A binder for this site on a DUF86 domain-containing protein from Pseudomonadota faces a mixed chemical problem. The largely helical surface sets charged side chains, which are costly to strip of water, beside nonpolar ones, which benefit from burial.

The target sequence is: MNKKQLRVPDRIQHMLEAVDNINLDIGNLTEEQFLADGKTQRAVIESIIVIGEAANRIMGLDPTIEQNHQEIWQQLRDAYEMRIVLTHEYFRVDPTIVWTTVKNHIPQLAHLLSRFCSDNYQSGCQ

The starting binder, a nanobody of 113 residues, is: QVQLQESGGGLVQAGGSLRLSCAASGNISSIGAMGWYRQAPGKEREFVAAIFRNGITGYADSVKGRFTISRDNAKNTVYLQMNSLKPEDTAVYYCASLAGDYWGQGTQVTVSS

Folding the sequences together gives this model.
């Protein structure tokens, strides 16, 4: 395992920590409560940006994922593209998009990344 | 190893409509969100609209309510329906990945008064 491949588990761990932060910040909020809570929205957006940055790093560190693990690659690319949306002035941040990302996309990403890490980087995925 | 090919540009009178298409080929799994950008002579390229693989869309303020982006995942094609066109919409329109790593060659849209 080369130096680049050893760093992929670190980036996955950073992503999973950001997922945990999202879950803690959301807590038991309903969608209506979340849409009215700008402080929580900003905290969750920051965590999604962290996830997207780490996703981009993983794609750069191990580009063979594109060929060998296409579902993971699509999820990594989607996460990176969400970061672009959340950080660019051309996209107004719509809190309903943030909520949809948290509820419909983040859990699947976390599950797939945890499994991918265990399957491919056993010693780095504790 | 993705190629993007725009089509549908042309000359149209103010108030008219055009529909641009962007066909993607090659390694489709590398394609996520796609968008349209435009560049008028002497101006910087500007964002127009984007659509994510899951259907989420975004628009520049200058085109909201007039332009609609859509995608047909079975055909790997993204569309830009442009209505109520203005002379200010005159530009070369580029299809691109949102991440900026794949670009089409551009299609000219000219809106006459």
């Amino acid at each position: 395992m080369n130096k680049k491949q050893l760093r992929v588990p670190d980036r996955i761990q950073h992503m999973l920590e950001a997922v945990d932060n999202i879950n803690l910040d959301i807590g038991n909020l309903t969608e209506e409560q979340f849409l009215a809570d700008g402080k929580t929205q900003r905290a969750v957006i920051e965590s999604i940006i962290v996830i997207g940055e780490a996703a981009n790093r993983i794609m750069g560190l191990d580009p063979t994922i594109e060929q060998n693990h296409q579902e993971i690659w699509q999820q990594l690319r989607d996460a990176y593209e969400m970061r672009i949306v959340l950080t660019h002035e051309y996209f107004r941040v719509d809190p309903t998009i943030v909520w949809t990302t948290v509820k419909n996309h983040i859990p699947q990403l976390a599950h797939l990344l945890s499994r991918f890490c265990s399957d491919n980087y056993q010693s780095g995925c504790q | 190893q993705v190629q993007l090919q725009e089509s549908g540009g042309g000359l149209v009178q103010a108030g008219g409509s055009l529909r641009l298409s962007c066909a993607a080929s090659g390694n489709i799994s590398s394609i996520g969100a796609m968008g349209w950008y435009r560049q008028a002579p002497g101006k910087e390229r500007e964002f127009v609209a984007a659509i994510f693989r899951n259907g989420i869309t975004g628009y520049a303020d200058s085109v909201k309510g007039r332009f609609t982006i859509s995608r047909d995942n079975a055909k790997n094609t993204v569309y830009l329906q442009m209505n109520s066109l203005k002379p200010e919409d005159t530009a070369v329109y580029y299809c691109a990945s949102l991440a900026g790593d794949y670009w089409g060659q551009g299609t000219q849209v000219t809106v006459s008064s």

All structures and binding effects described here are computed predictions rather than measurements. Numbering runs sequentially along each chain, not by an antibody scheme, and every mutation is in the binder.

## Trial 1: Position 56

The mutation p.Ile56Trp enlarges a CDR2 residue that rests against target Ile97. In its presence, predicted binding appears enhanced over the starting design, and it is carried forward. Trp56 keeps that contact and reaches target Phe91. The broader nonpolar cover probably outweighs two losses: binder Phe52 leaves target Met82, and binder Asn54 loses its hydrogen bond to target His105.

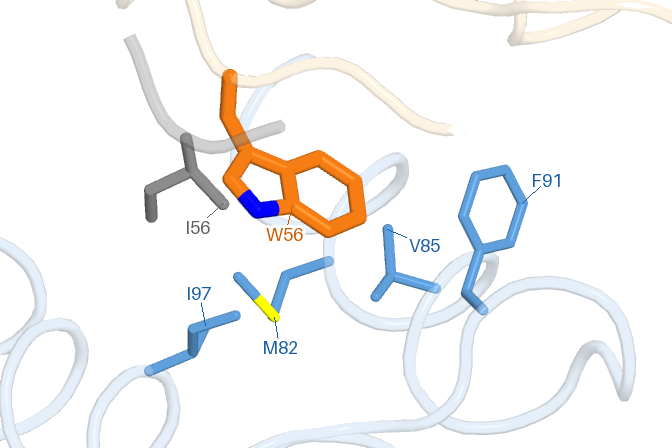
The site of p.Ile56Trp, with the old side chain gray, the new one orange, and target Met82, Val85, Phe91 and Ile97 blue. These views use one predicted model apiece and draw its polar contacts as dashes; some don't hold up in repeat predictions, and the text doesn't count them.

## Trial 2: Position 32

Gly32 in CDR1 only grazes target Arg77 and Glu81, and p.Gly32Ser gives it a small polar side chain. The computed call on binding is strongly unfavorable, so glycine stays. Ser32 hydrogen-bonds to target Asp78 and, through its backbone, to Glu81, while binder Leu98 loses its packing against that glutamate. New hydrogen bonds need not repay the cost of displacing water or adjusting a loop.

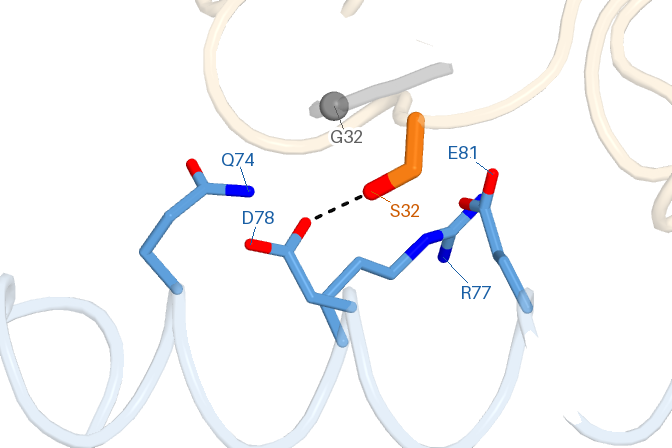
The site of p.Gly32Ser, with target Gln74, Arg77, Asp78 and Glu81.

## Trial 3: An amide at position 32

The mutation p.Gly32Asn puts a larger polar group in the same spot beside target Arg77 and Glu81. Predicted affinity is greatly reduced, and the mutation is dropped. No reliable binding pose emerges, so there are no contacts to interpret. The position may need glycine's small size or backbone freedom.

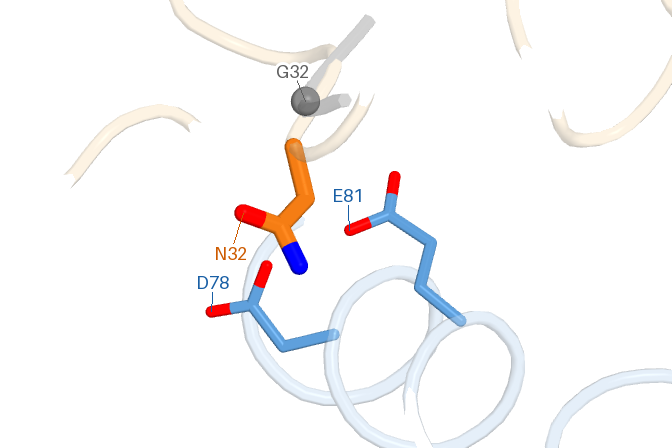
The p.Gly32Asn variant laid onto the earlier design's pose, with target Asp78 and Glu81.

## Trial 4: Position 50

Ala50 in CDR2 meets target Phe91 with just a methyl group, which p.Ala50Tyr extends with a ring. With this mutation, modelled binding appears enhanced, and Tyr50 joins Trp56 in the best design so far. The tyrosine lies against target Val85 as well as Phe91, plausibly filling nonpolar space. Binder Phe52 also regains target Met82, and binder Asn27 hydrogen-bonds to target Glu66.

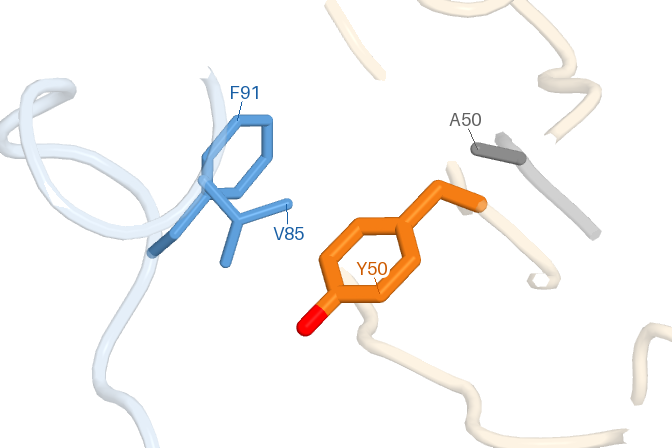
The site of p.Ala50Tyr, with target Val85 and Phe91.

## Trial 5: Positions 29, 30, 56 and 97

This trial combines p.Ser29Leu, p.Ser30Asp, p.Trp56Tyr and p.Ser97Tyr. Binder Ser29 and Ser97 hardly reach the target, Ser30 hydrogen-bonds to target Glu66 and Arg77, and Trp56 now lies against target Met82, Ile97, Thr100 and His105. The predicted effect on binding is strongly unfavorable, and none is kept.

The pose shifts. Asp30 forms a salt bridge with target Arg77 but loses serine's hydrogen bonds, and Tyr56 retains only target Ile97. Either loss could matter, but the trial cannot separate them.

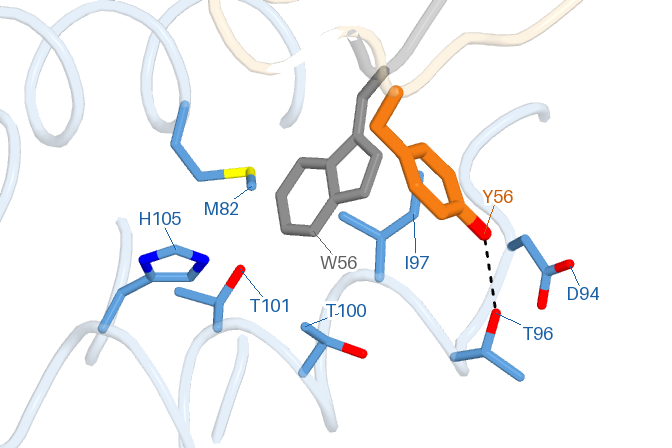
The site of p.Trp56Tyr, with target residues including Met82, Ile97, Thr100 and His105.

## Trial 6: Position 32 with Tyr50 present

Here p.Gly32Ser again replaces the glycine near target Arg77 and Glu81, this time in a binder carrying Tyr50. Computed affinity is sharply reduced, and glycine remains. The variant cannot be placed on the target with confidence, but the repeated result suggests that this position has little tolerance for a side chain.

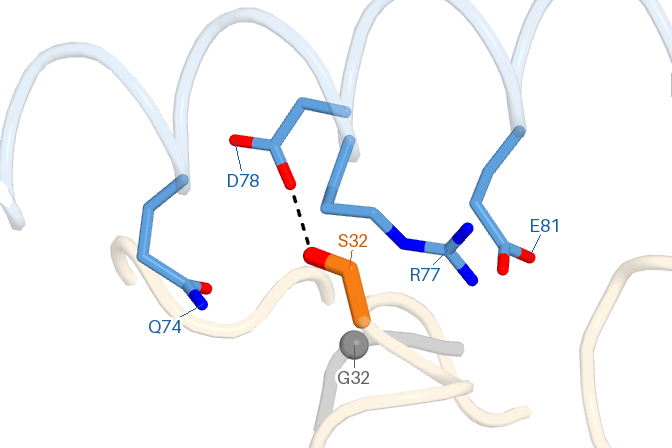
A view of p.Gly32Ser, with target Gln74, Arg77, Asp78 and Glu81.

## Trial 7: Position 54

Asn54 in CDR2 now only brushes target His105, and p.Asn54Phe makes it aromatic. In the presence of this mutation, predicted binding appears essentially unaffected, so it is not adopted. Phe54 settles against target Asp78, Met82 and His105, while binder Trp56 trades target Thr100 for Val85, Leu86 and Val93. The contacts do not explain why this wider packing brings no clear gain.

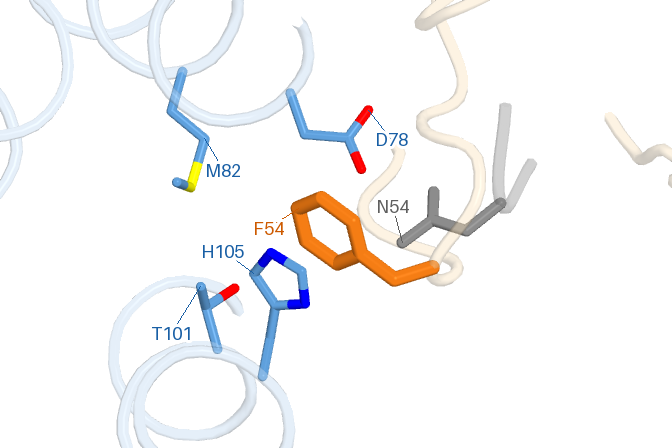
The site of p.Asn54Phe, with target Asp78, Met82, Thr101 and His105.

## Trial 8: Position 29

The mutation p.Ser29Tyr enlarges a CDR1 residue that skims target Glu66, Gln70, Trp73 and Gln74. The computed call on binding is neutral, and serine stays. Tyr29 leans on target Gln70, a polar partner that may offer little reward for burial.

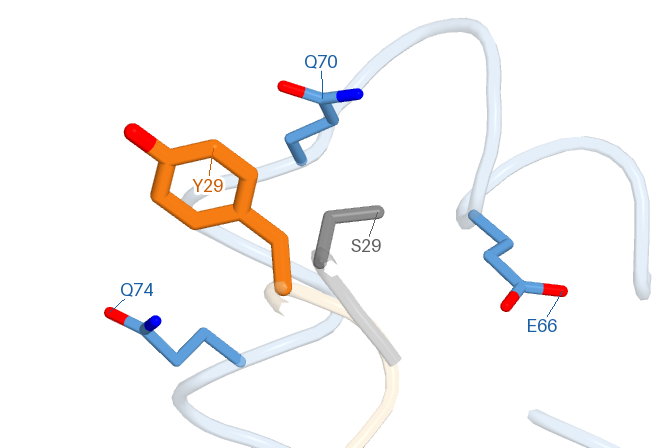
The site of p.Ser29Tyr, with target Glu66, Gln70 and Gln74.

## Trial 9: Position 31

Ile31 in CDR1 makes marginal contact with target Arg77, and p.Ile31Val shortens it by one carbon. Expected affinity is about unchanged, and isoleucine is retained. Val31 has no persistent target contact, so there is probably little to lose here.

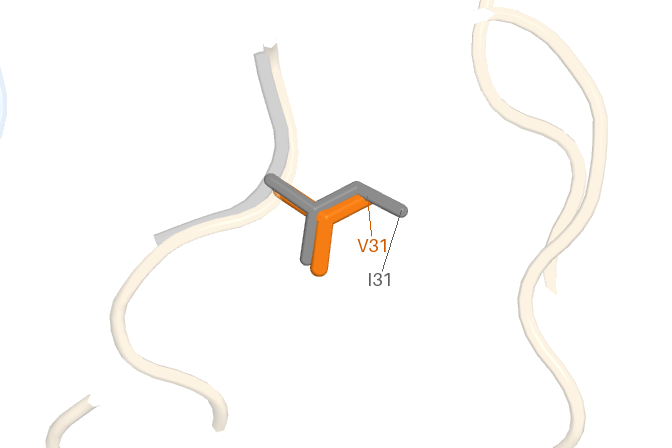
The site of p.Ile31Val, with no target residue near enough to draw.

## Trial 10: Positions 29, 54, 57 and 98

The mutations p.Ser29Tyr and p.Asn54Phe return alongside p.Thr57Gln and p.Leu98Ile. Binder Ser29 and Asn54 touch the target lightly, Thr57 has no steady contact, and Leu98 in CDR3 sits against target Glu81 and Ile84. With all four present, predicted binding appears enhanced, and this becomes the best design so far.

Tyr29 and Phe54 repeat their earlier contacts, and Trp56 again gains target Val85, Leu86 and Val93. Gln57 grazes target Ile97, while binder Ile98 keeps target Glu81 and exchanges Ile84 for Phe91. Since the first two mutations are neutral singly, the gain may come from the other two or from the combination.

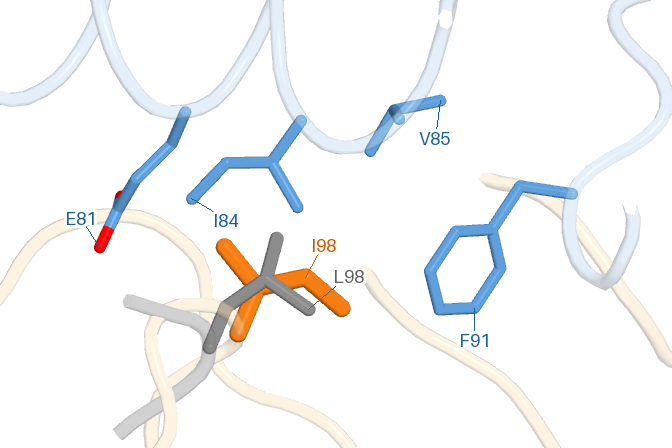
The site of p.Leu98Ile, with target Glu81, Ile84, Val85 and Phe91.

## Trial 11: Leucine at position 54

Phe54 spans target Asp78, Met82 and His105, and p.Phe54Leu removes its ring while keeping it nonpolar. Modelled affinity is greatly reduced, so phenylalanine stays. Leu54 reaches only target His105, and a new hydrogen bond from binder Arg53 to target Gln74 does not compensate. In this background, the ring's reach and shape seem to matter beyond hydrophobicity alone.

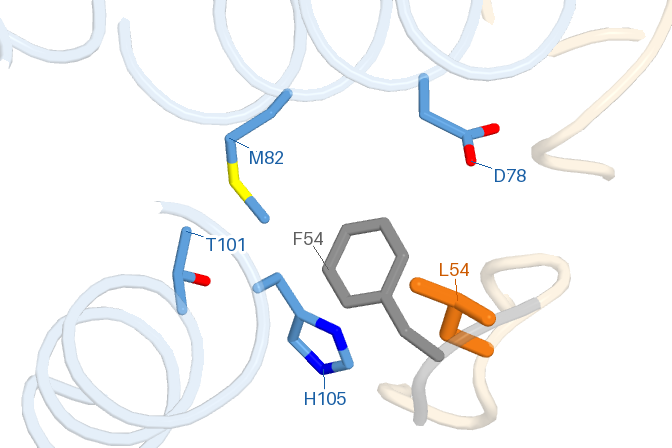
The site of p.Phe54Leu, with target Asp78, Met82, Thr101 and His105.

## Trial 12: Positions 31, 50, 52 and 57

This trial joins p.Ile31Val, p.Tyr50Phe, p.Phe52Tyr and p.Gln57Glu. Binder Ile31 and Gln57 are peripheral, Tyr50 covers target Val85 and Phe91, and Phe52 covers target Asp78, Glu81, Met82 and Val85. The prediction for binding is strongly unfavorable, and the set is discarded.

Phe50 keeps the same partners. Tyr52 hydrogen-bonds to the backbone of target Asp78 but leaves Val85, and binder Phe54 loses target Asp78 and Met82. The added hydroxyl may disturb neighboring rings, although no mutation is isolated.

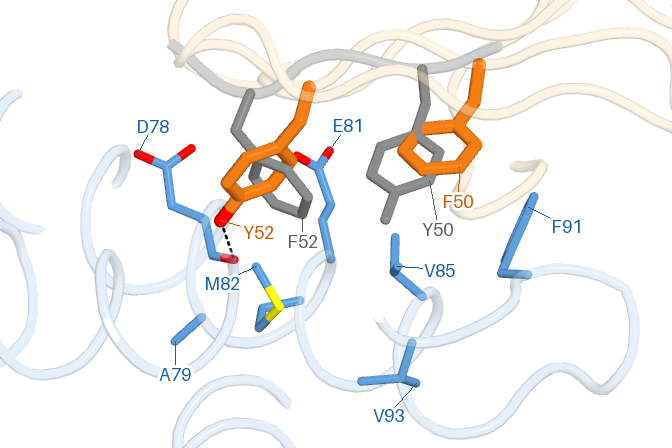
The sites of p.Phe52Tyr and p.Tyr50Phe, with target residues including Asp78, Met82, Val85 and Phe91.

## Trial 13: Position 99

Ala99 in CDR3 lies just within reach of target Arg77, Glu81 and Ile84, and p.Ala99Trp makes it much bulkier. In its presence, computed binding appears diminished, and alanine is kept. Trp99 contacts target Ile84, Val85 and His88, but the binder adopts a different pose, perhaps because the previous one cannot accommodate the indole.

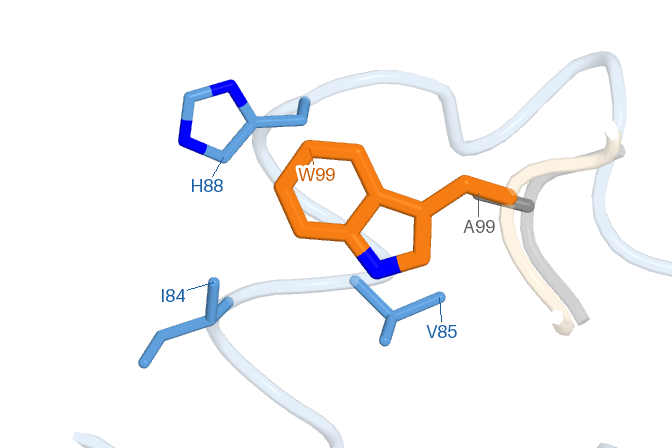
The site of p.Ala99Trp, with the old binder laid onto the new pose beside target Ile84, Val85 and His88.

## Trial 14: Positions 30, 50, 53 and 56

The mutations are p.Ser30Lys, p.Tyr50Val, p.Arg53Thr and p.Trp56Phe. Ser30 hydrogen-bonds to target Glu66 and Arg77, Arg53 rests on target Gln74, and Tyr50 and Trp56 cover the nonpolar patch around target Val85. The computed call on binding is strongly unfavorable, and none is carried forward.

Lys30 gains a salt bridge to target Glu66, and Thr53 a hydrogen bond to target Asp78. However, Val50 scarcely reaches target Phe91, and Phe56 meets only target Thr96, Ile97 and Thr100. Lost nonpolar packing plausibly outweighs the polar gains.

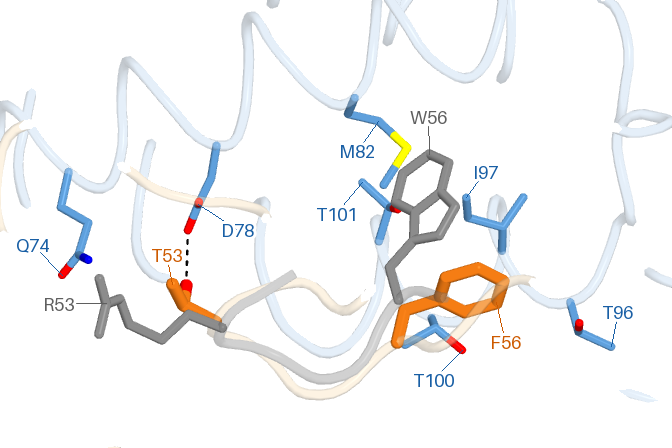
The sites of p.Trp56Phe and p.Arg53Thr, with target residues including Gln74, Asp78, Met82 and Ile97.

## Trial 15: Positions 32, 54, 56 and 57

Here p.Gly32Ser accompanies p.Phe54Asn, p.Trp56Thr and p.Gln57Thr. Binder Gly32 and Gln57 make faint contacts, whereas Phe54 and Trp56 share target Met82 and cover the surface around it. Predicted affinity is greatly reduced, and the best design so far stands. Ser32 hydrogen-bonds to target Asp78, but Asn54 has no lasting contact and Thr56 holds only target Ile97. Losing the rings and losing the glycine may both contribute.

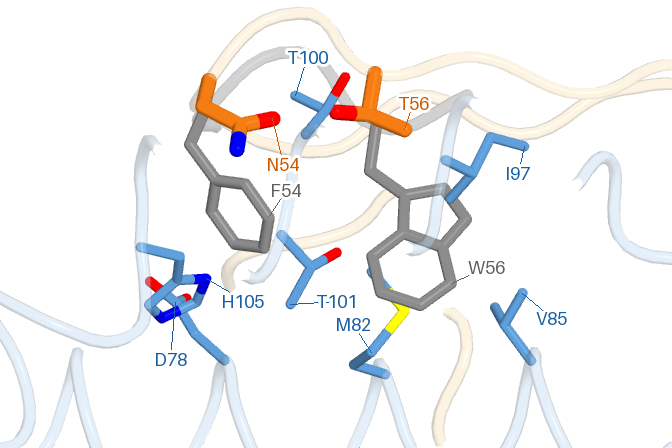
The sites of p.Trp56Thr and p.Phe54Asn, with target residues including Asp78, Met82, Ile97 and His105.

## Trial 16: Positions 29, 30, 54 and 98

The reversions p.Tyr29Ser, p.Phe54Asn and p.Ile98Leu come with p.Ser30Arg. On the target, Gln70 meets the outgoing tyrosine; Asp78, Met82 and His105 the phenylalanine; Glu81 and Phe91 the isoleucine; and Glu66 and Arg77 the serine. With these mutations, modelled binding appears greatly diminished, and all are dropped.

Arg30 forms a salt bridge with target Glu66 and Leu98 stays engaged, but Ser29 and Asn54 barely reach the surface. Binder Trp56 also loses target Val85, Leu86 and Val93, so weaker CDR2 packing is one possible cause.

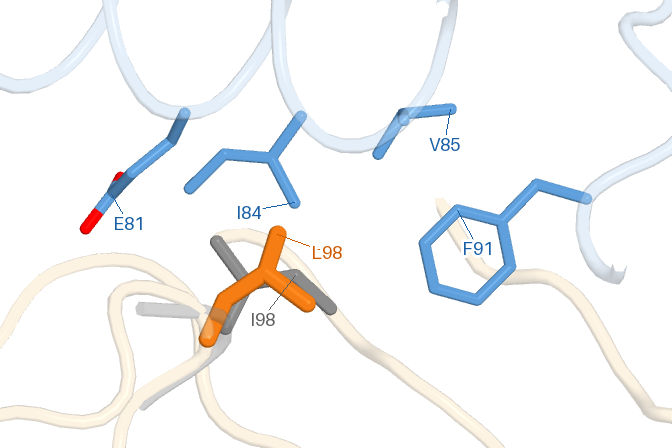
The site of p.Ile98Leu, with target Glu81, Ile84, Val85 and Phe91.

## Trial 17: Asparagine at position 54

Made alone, p.Phe54Asn removes the ring lying against target Asp78, Met82 and His105. The predicted effect on binding is strongly unfavorable, and Phe54 remains. Asn54 merely brushes target His105, and binder Trp56 again loses target Val85, Leu86 and Val93, suggesting that Phe54 helps position the tryptophan. The opposite exchange is neutral in trial 7, so the ring's value seems to depend on the surrounding sequence, in a way the contacts do not explain.

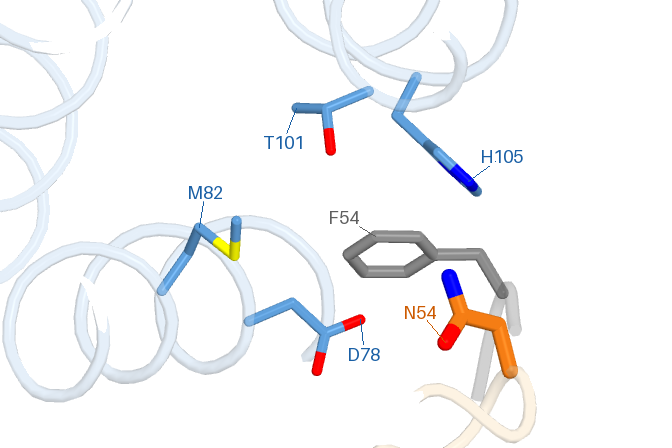
The site of p.Phe54Asn, with target Asp78, Met82, Thr101 and His105.

## What the target wants

The best design overall comes from trial 10 and carries p.Ser29Tyr, p.Ala50Tyr, p.Asn54Phe, p.Ile56Trp, p.Thr57Gln and p.Leu98Ile. It is predicted to bind far better than the starting design, with a confidently modelled interface.

Its sequence is: QVQLQESGGGLVQAGGSLRLSCAASGNIYSIGAMGWYRQAPGKEREFVAYIFRFGWQGYADSVKGRFTISRDNAKNTVYLQMNSLKPEDTAVYYCASIAGDYWGQGTQVTVSS

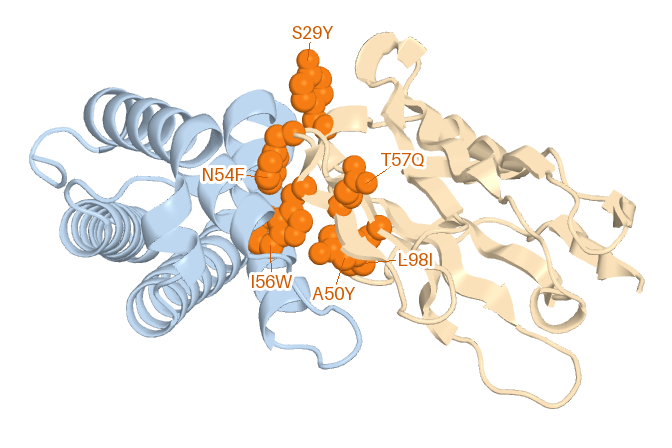
The final complex, with the target pale blue, the binder pale orange, and side chains that differ from the start as orange spheres.

Above all, the predictions favor an aromatic cluster in CDR2. Tyr50 covers target Val85 and Phe91, Phe52 lies along the target helix from Asp78 to Val85, and Phe54 links target Asp78, Met82 and His105. Trp56 spreads over target Met82, Val85, Leu86, Val93, Ile97 and Thr101. Binder Phe47 in the framework and Ile98 in CDR3 add nonpolar cover on target Phe91.

The favored design also keeps its polar anchors, although none is tested alone. Binder Asn27 and Ser30 hydrogen-bond to target Glu66, the backbones of binder Ser30 and Ala33 engage target Arg77 and Glu81 respectively, and binder Asp101 pairs with target Arg77. Binder positions 29 and 31 tolerate the single substitutions tried.

The predictions favor keeping the binder's Gly32 and avoiding tryptophan's bulk at position 99. They also disfavor the designs that shrink the CDR2 rings, even when those designs add hydrogen bonds or salt bridges.